Q: A tyrosine on one of the target's helices meets side chains from both helices of an 89-residue minibinder. The target is a putative quinol monooxygenase from Clostridioides mangenotii, or possibly one domain of it.

Target sequence: MIKIIAKFFIKENELDNALNLCERLVVETRKEDGCISYEVYQDKSYKNQIVILEEWKNQDCLDNHSQADHFKYYVPQIVELSKDKTTNFYTKII

Starting binder: SALAAVDRLERVLTKPLREVNAKANIEFYAKYVAINKMKSKKLRKAAMARLERDHKAFNKAHRKVNDKVYAVIYPLRREARRIDGEQQQ

How do they fit together?

A: Every structure and binding effect here is computed, not measured. That tyrosine is target Y73, touched by Y29 and Y32 from the binder's first helix and H55 from its second. Binder I26 rests against target R24, and binder R63 pairs with target E14. Substitutions are always in the binder, and each variant is built on and compared with the current lead, initially the starting design.

Q: How do F28W, V33F and H55Y together change affinity for the target?

A: They probably lower it, and no reliable bound arrangement emerges. In the lead, binder F28 and V33 graze target Y73 and D69 respectively, while H55 hydrogen-bonds to that Y73. Three larger side chains may crowd this patch, though none can be blamed individually.

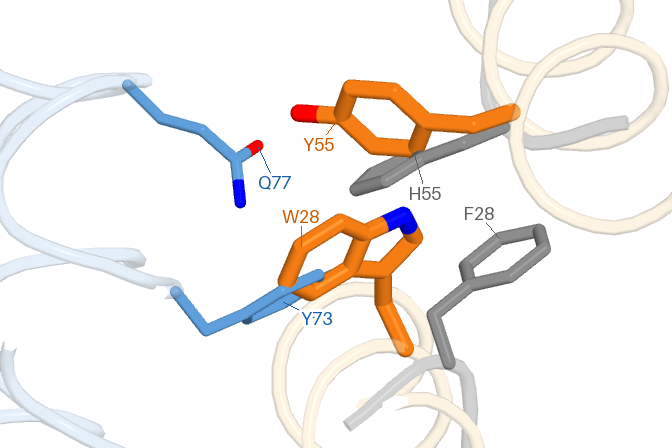
H55Y and F28W overlaid on the earlier pose near target Y73 and Q77, with old side chains gray, new ones orange and target residues blue. Only one of the repeated predictions is pictured each time, with dashes for its possible hydrogen bonds; the discussion ignores those that don't recur across predictions.

Q: True or false: M38I makes the binder weaker.

A: False; predicted binding barely shifts. Neither side chain at this loop position keeps in contact with the target, and the lead stays.

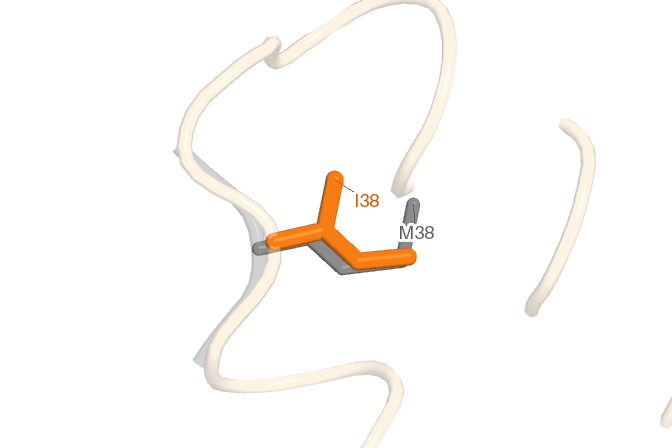
M38I, with no target residue close enough to draw.

Q: Is N66Q harmful or helpful to the complex?

A: Very helpful, in the prediction. On the second helix, N66 has no steady partner, whereas glutamine hydrogen-bonds to target N17, presumably because an extra methylene brings its amide within reach. Binder R18 also gains a salt bridge to target D16. This becomes the current lead.

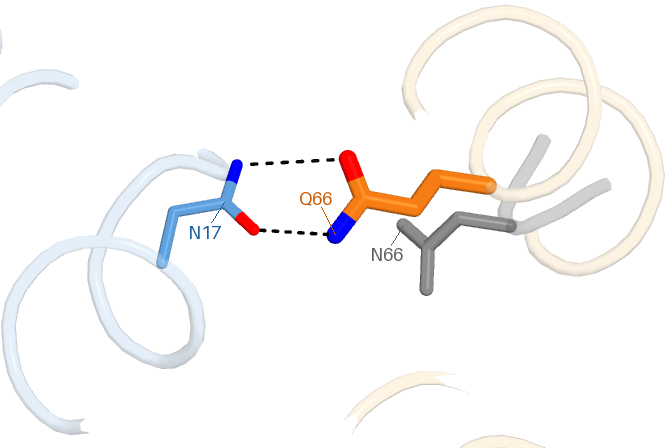
N66Q beside target N17.

Q: What do A22V, F28I and Y32W do to affinity?

A: They probably lower it sharply. Binder positions 22 and 28 still only brush target N20 and Y73. Tryptophan keeps Y32's contacts with target D69 and Y73 and adds K72, but binder Y29 loses target E28, and H55 loses its hydrogen bond to target Y73. The combination seems to unsettle its neighbours.

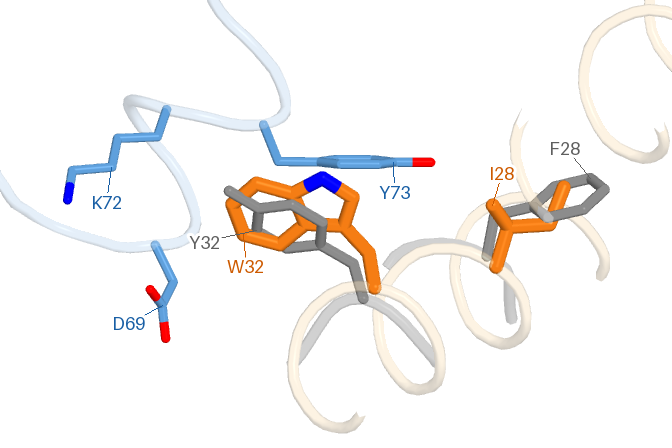
Y32W and F28I near target D69, K72 and Y73.

Q: True or false: Y29R, Y32H and Y74F together weaken binding.

A: True; predicted binding is far weaker, with no dependable placement. Binder Y29 ordinarily nestles among target E28, D69, H70, Y73 and Y74 and hydrogen-bonds to the H70 backbone. Binder Y32 adjoins that site, and binder Y74 hydrogen-bonds to target N13. Losing Y29 is a plausible cause, but all three change at once.

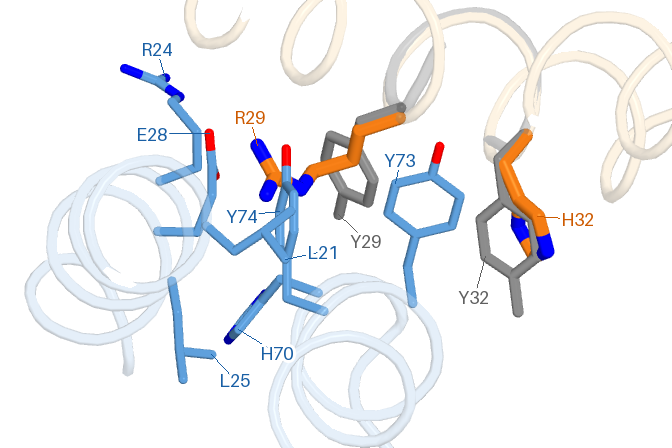
Y29R and Y32H overlaid on the earlier pose near target E28, H70, Y73 and Y74.

Q: Does Y74N alone harm or help the complex?

A: It is predicted to help. The second-helix tyrosine gives up its hydrogen bond to target N13, and asparagine only skims target E12 and N13. The contacts don't explain the gain, though a small polar group may suit that loop. Y74N joins N66Q in the current lead.

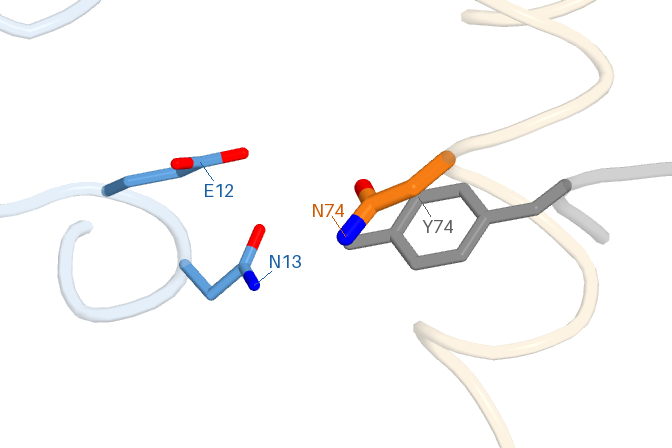
Y74N beside target E12 and N13.

Q: How does R11M change affinity?

A: It probably lowers it. Neither residue at this first-helix position holds a steady target contact, so the cause is unclear. Losing positive charge near acidic target D16 is one possibility.

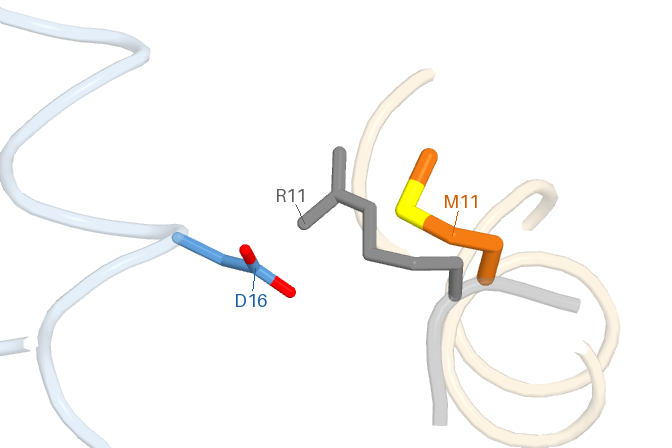
R11M near target D16.

Q: True or false: I26V makes a weaker binder.

A: True, according to the modelling. Both residues lie against target R24, but valine is a carbon smaller and may cover less of the arginine's hydrocarbon stem.

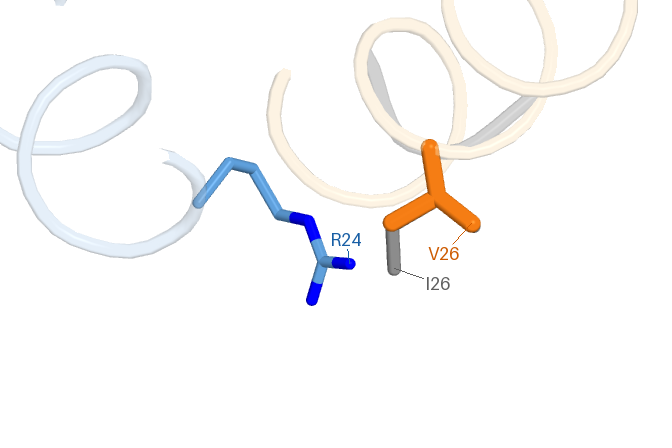
I26V beside target R24.

Q: Is N25F harmful or helpful?

A: Very harmful, as computed. On the first helix, N25 lightly touches target N20, L21, R24 and Y74. Phenylalanine presses against N20 and L21, and binder H55 gains a hydrogen bond to target Q77. Those gains don't account for the result; perhaps a bulky, nonpolar ring fits this partly polar space poorly.

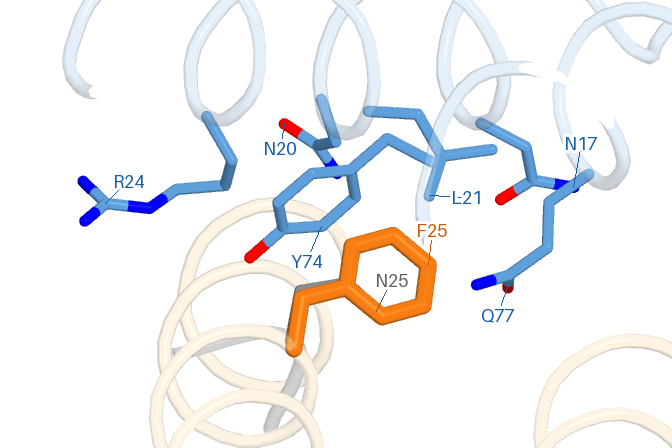
N25F among target N20, L21, R24 and Y74.

Q: How does affinity respond to F28H, Q66R and R77I?

A: It probably falls steeply. Binder position 28 still grazes target Y73, and R77I removes a positive charge near target K47. Arginine at 66 trades the hydrogen bond to target N17 for packing there and a bond to the target N13 backbone. Binder N21 gains a bond to target N17, while H55's bond moves from target Y73 to Q77. No single cause is isolated.

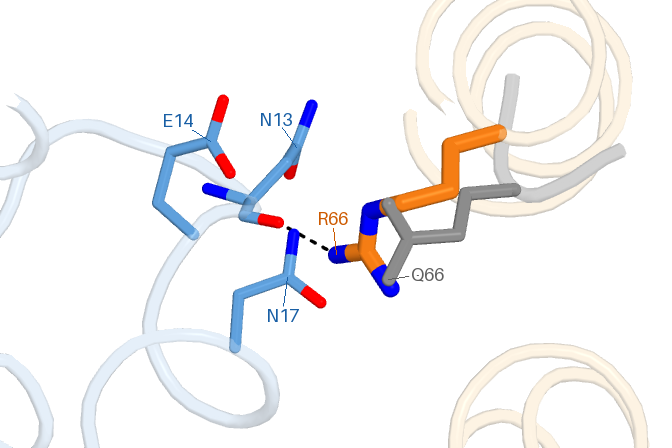
Q66R near target N13, E14 and N17.

Q: True or false: I26E weakens binding.

A: True; it is predicted to be weaker. Glutamate keeps the contact with target R24 and even adds a salt bridge. Taken with I26V, this suggests that ample nonpolar surface matters more here than a charge pair, which must compete with water.

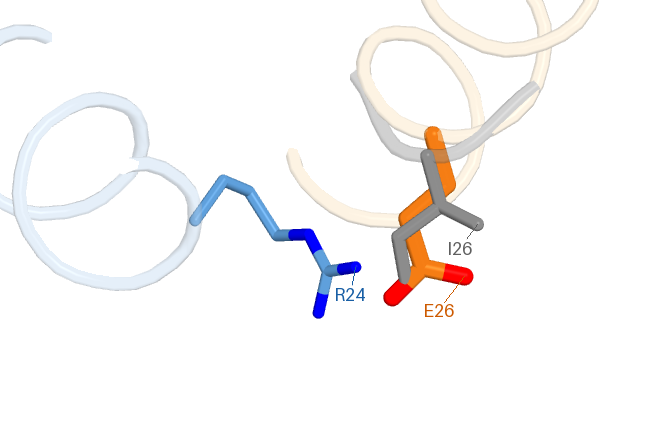
I26E beside target R24.

Q: Is E10L harmful or helpful?

A: Neither; the prediction is roughly neutral. This first-helix glutamate's salt bridge to target K47 disappears, and leucine finds no partner. Binder R77 also stops sitting near that lysine's like charge, so the effects may cancel. The lead is unchanged.

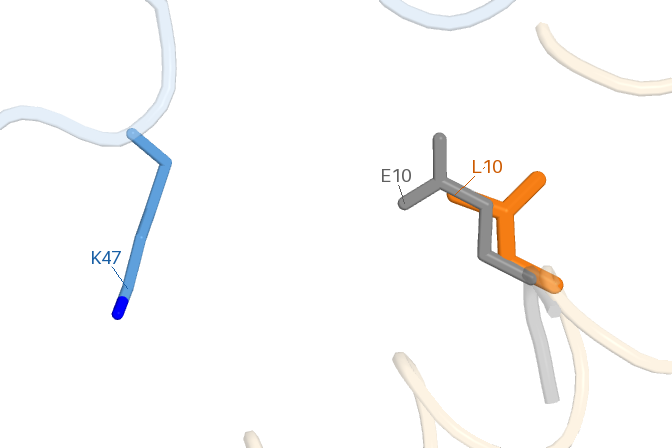
E10L near target K47.

Q: How does N25Q change affinity?

A: It probably leaves it about the same. Glutamine replaces several light touches with packing on target L21. Binder N21 gains a backbone hydrogen bond with target N20, and H55 switches its bond from target Y73 to Q77. A flexible amide seems acceptable where phenylalanine is not, but it isn't carried forward.

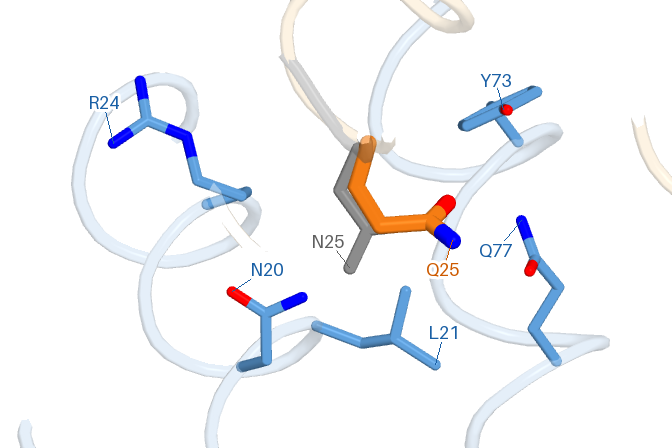
N25Q near target N20, L21, R24 and Y73.

Q: True or false: R18Q makes the binder weaker.

A: True, in the prediction. On the first helix, R18 lies against target D16, forms a salt bridge with it and shares a backbone hydrogen bond with target N20. Glutamine keeps only packing and a neutral hydrogen bond to D16, suggesting that positive charge suits this acidic spot.

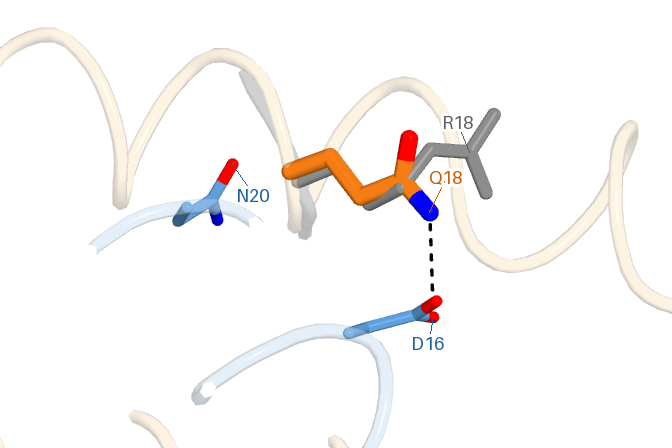
R18Q beside target D16 and N20.

Q: Does Y29E harm or help the complex?

A: It is predicted to do great harm, leaving no trustworthy docked position. Glutamate cannot reproduce the ring's packing against target H70, Y73 and Y74, and it would bring negative charge toward target E28 and D69. This single substitution points to Y29 as an anchor.

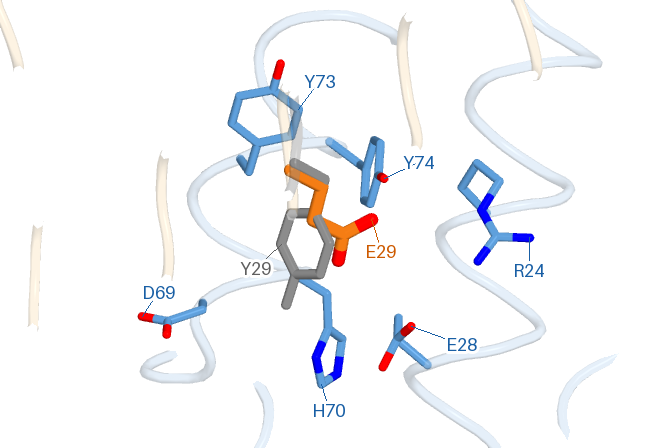
Y29E overlaid on the earlier pose among target E28, D69, H70, Y73 and Y74.

Q: How do E10L, R18T and Y29Q change affinity?

A: They probably lower it greatly, and the binder finds no convincing placement. They remove the charges that pair with target K47 and D16, along with the anchoring ring. E10L alone is roughly neutral, so suspicion falls on the other two. Every replacement of Y29, whether acidic, basic or neutral, accompanies a lost pose, consistent with a need for the ring.

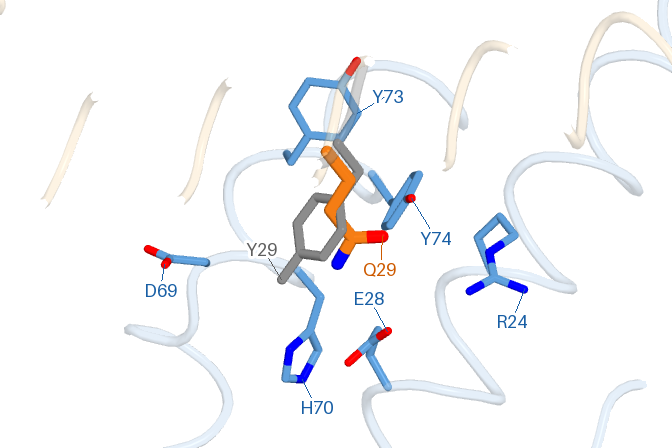
Y29Q overlaid on the earlier pose among target E28, D69, H70, Y73 and Y74.

Q: True or false: E10R, N21H and R81E together weaken binding.

A: False; predicted binding strengthens. Binder R10 leaves target K47 behind and takes over R18's salt bridge to target D16. Where binder N21 barely reaches target N17 and N20, histidine packs against N17 and L21 and hydrogen-bonds to N20. Position 81 remains without a partner. Binder Q66 adds a bond to the target N13 backbone, and R77 moves from target K47 to pair with E12. The credit can't be divided, and all three enter the current lead.

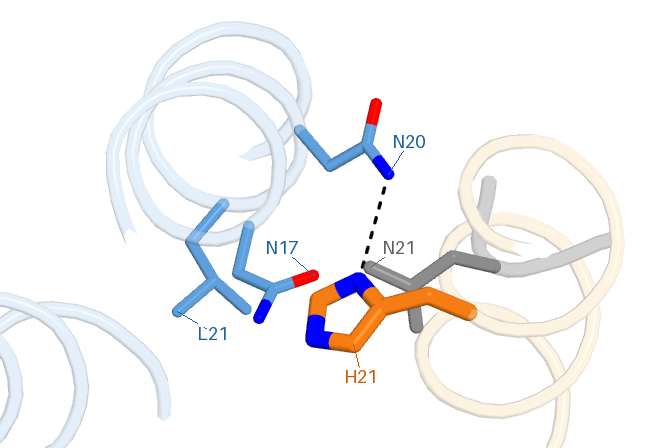
N21H beside target N17, N20 and L21.

Q: Are R18S, Q66R and R77N harmful or helpful?

A: Harmful, as modelled. Serine adds a hydrogen bond to target N20 but loses the packing on D16, while binder A22 settles against that N20. Arginine at 66 keeps the target N13 backbone bond but forfeits those to E14 and N17, and R77N removes the salt bridge to target E12. The lost polar links may outweigh the gains.

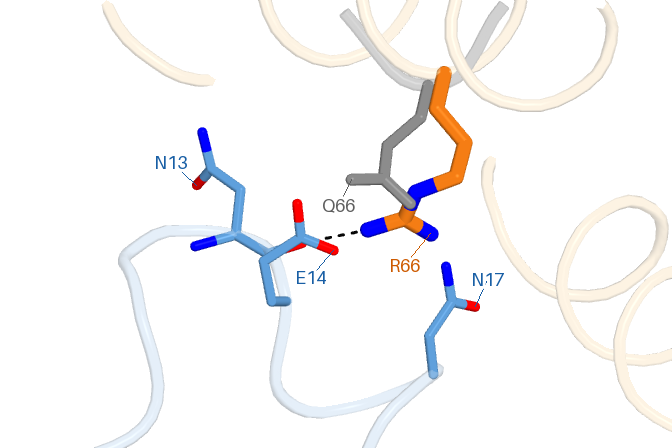
Q66R near target N13, E14 and N17.

Q: How does A61P change affinity?

A: It probably leaves it about unchanged, although proline usually disrupts helices. Neither residue at this second-helix position holds onto the target. Binder H21 loses its contacts, while L3 gains target S45 and K47 and R10 gains target L15, a possible trade-off. The lead stays.

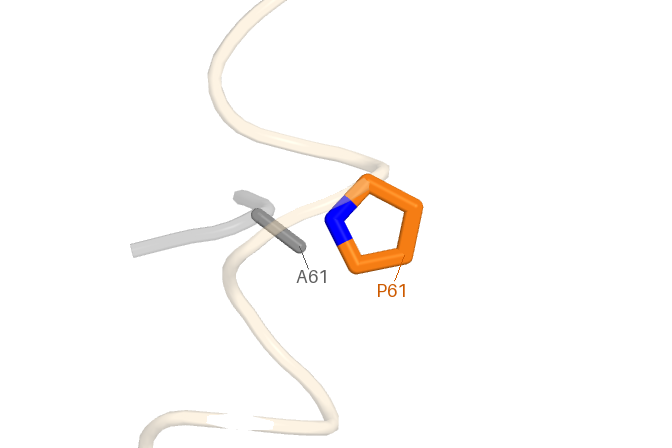
A61P, with the old binder overlaid on the new pose and no target residue close enough to draw.

Q: Which design is best overall?

A: The one carrying E10R, N21H, N66Q, Y74N and R81E. It is predicted to bind far better than the start, with a confidently modelled interface.

Final binder: SALAAVDRLRRVLTKPLREVHAKANIEFYAKYVAINKMKSKKLRKAAMARLERDHKAFNKAHRKVQDKVYAVINPLRREAERIDGEQQQ

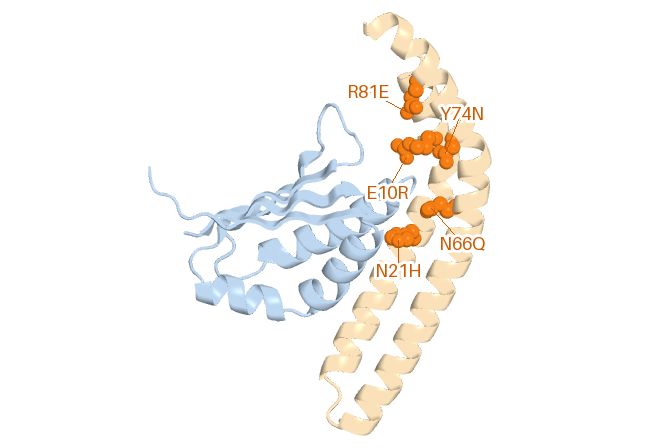
The final complex, target pale blue and binder pale orange, with side chains that differ from the start as orange spheres.

Q: What does this target want from a binder?

A: The predictions favor tyrosine at binder position 29, set among target E28, D69, H70, Y73 and Y74, with binder Y32 and H55 also against that Y73. They favor isoleucine at 26 against target R24 and an amide at 25 beside target L21.

Along the target's polar stretch from E12 to N20, they favor glutamine at binder position 66 and asparagine over tyrosine at 74. Binder R10, R63 and R77 pair with target D16, E14 and E12 respectively, and H21 bonds to target N20, though their individual contributions are not isolated. Arginine is also preferred at binder positions 11 and 18.

The predictions discourage replacing binder Y29, putting phenylalanine at 25, shrinking or charging 26, and enlarging several residues around target Y73 at once. An added contact is not enough to favor a design, since even a new salt bridge can come with weaker predicted binding.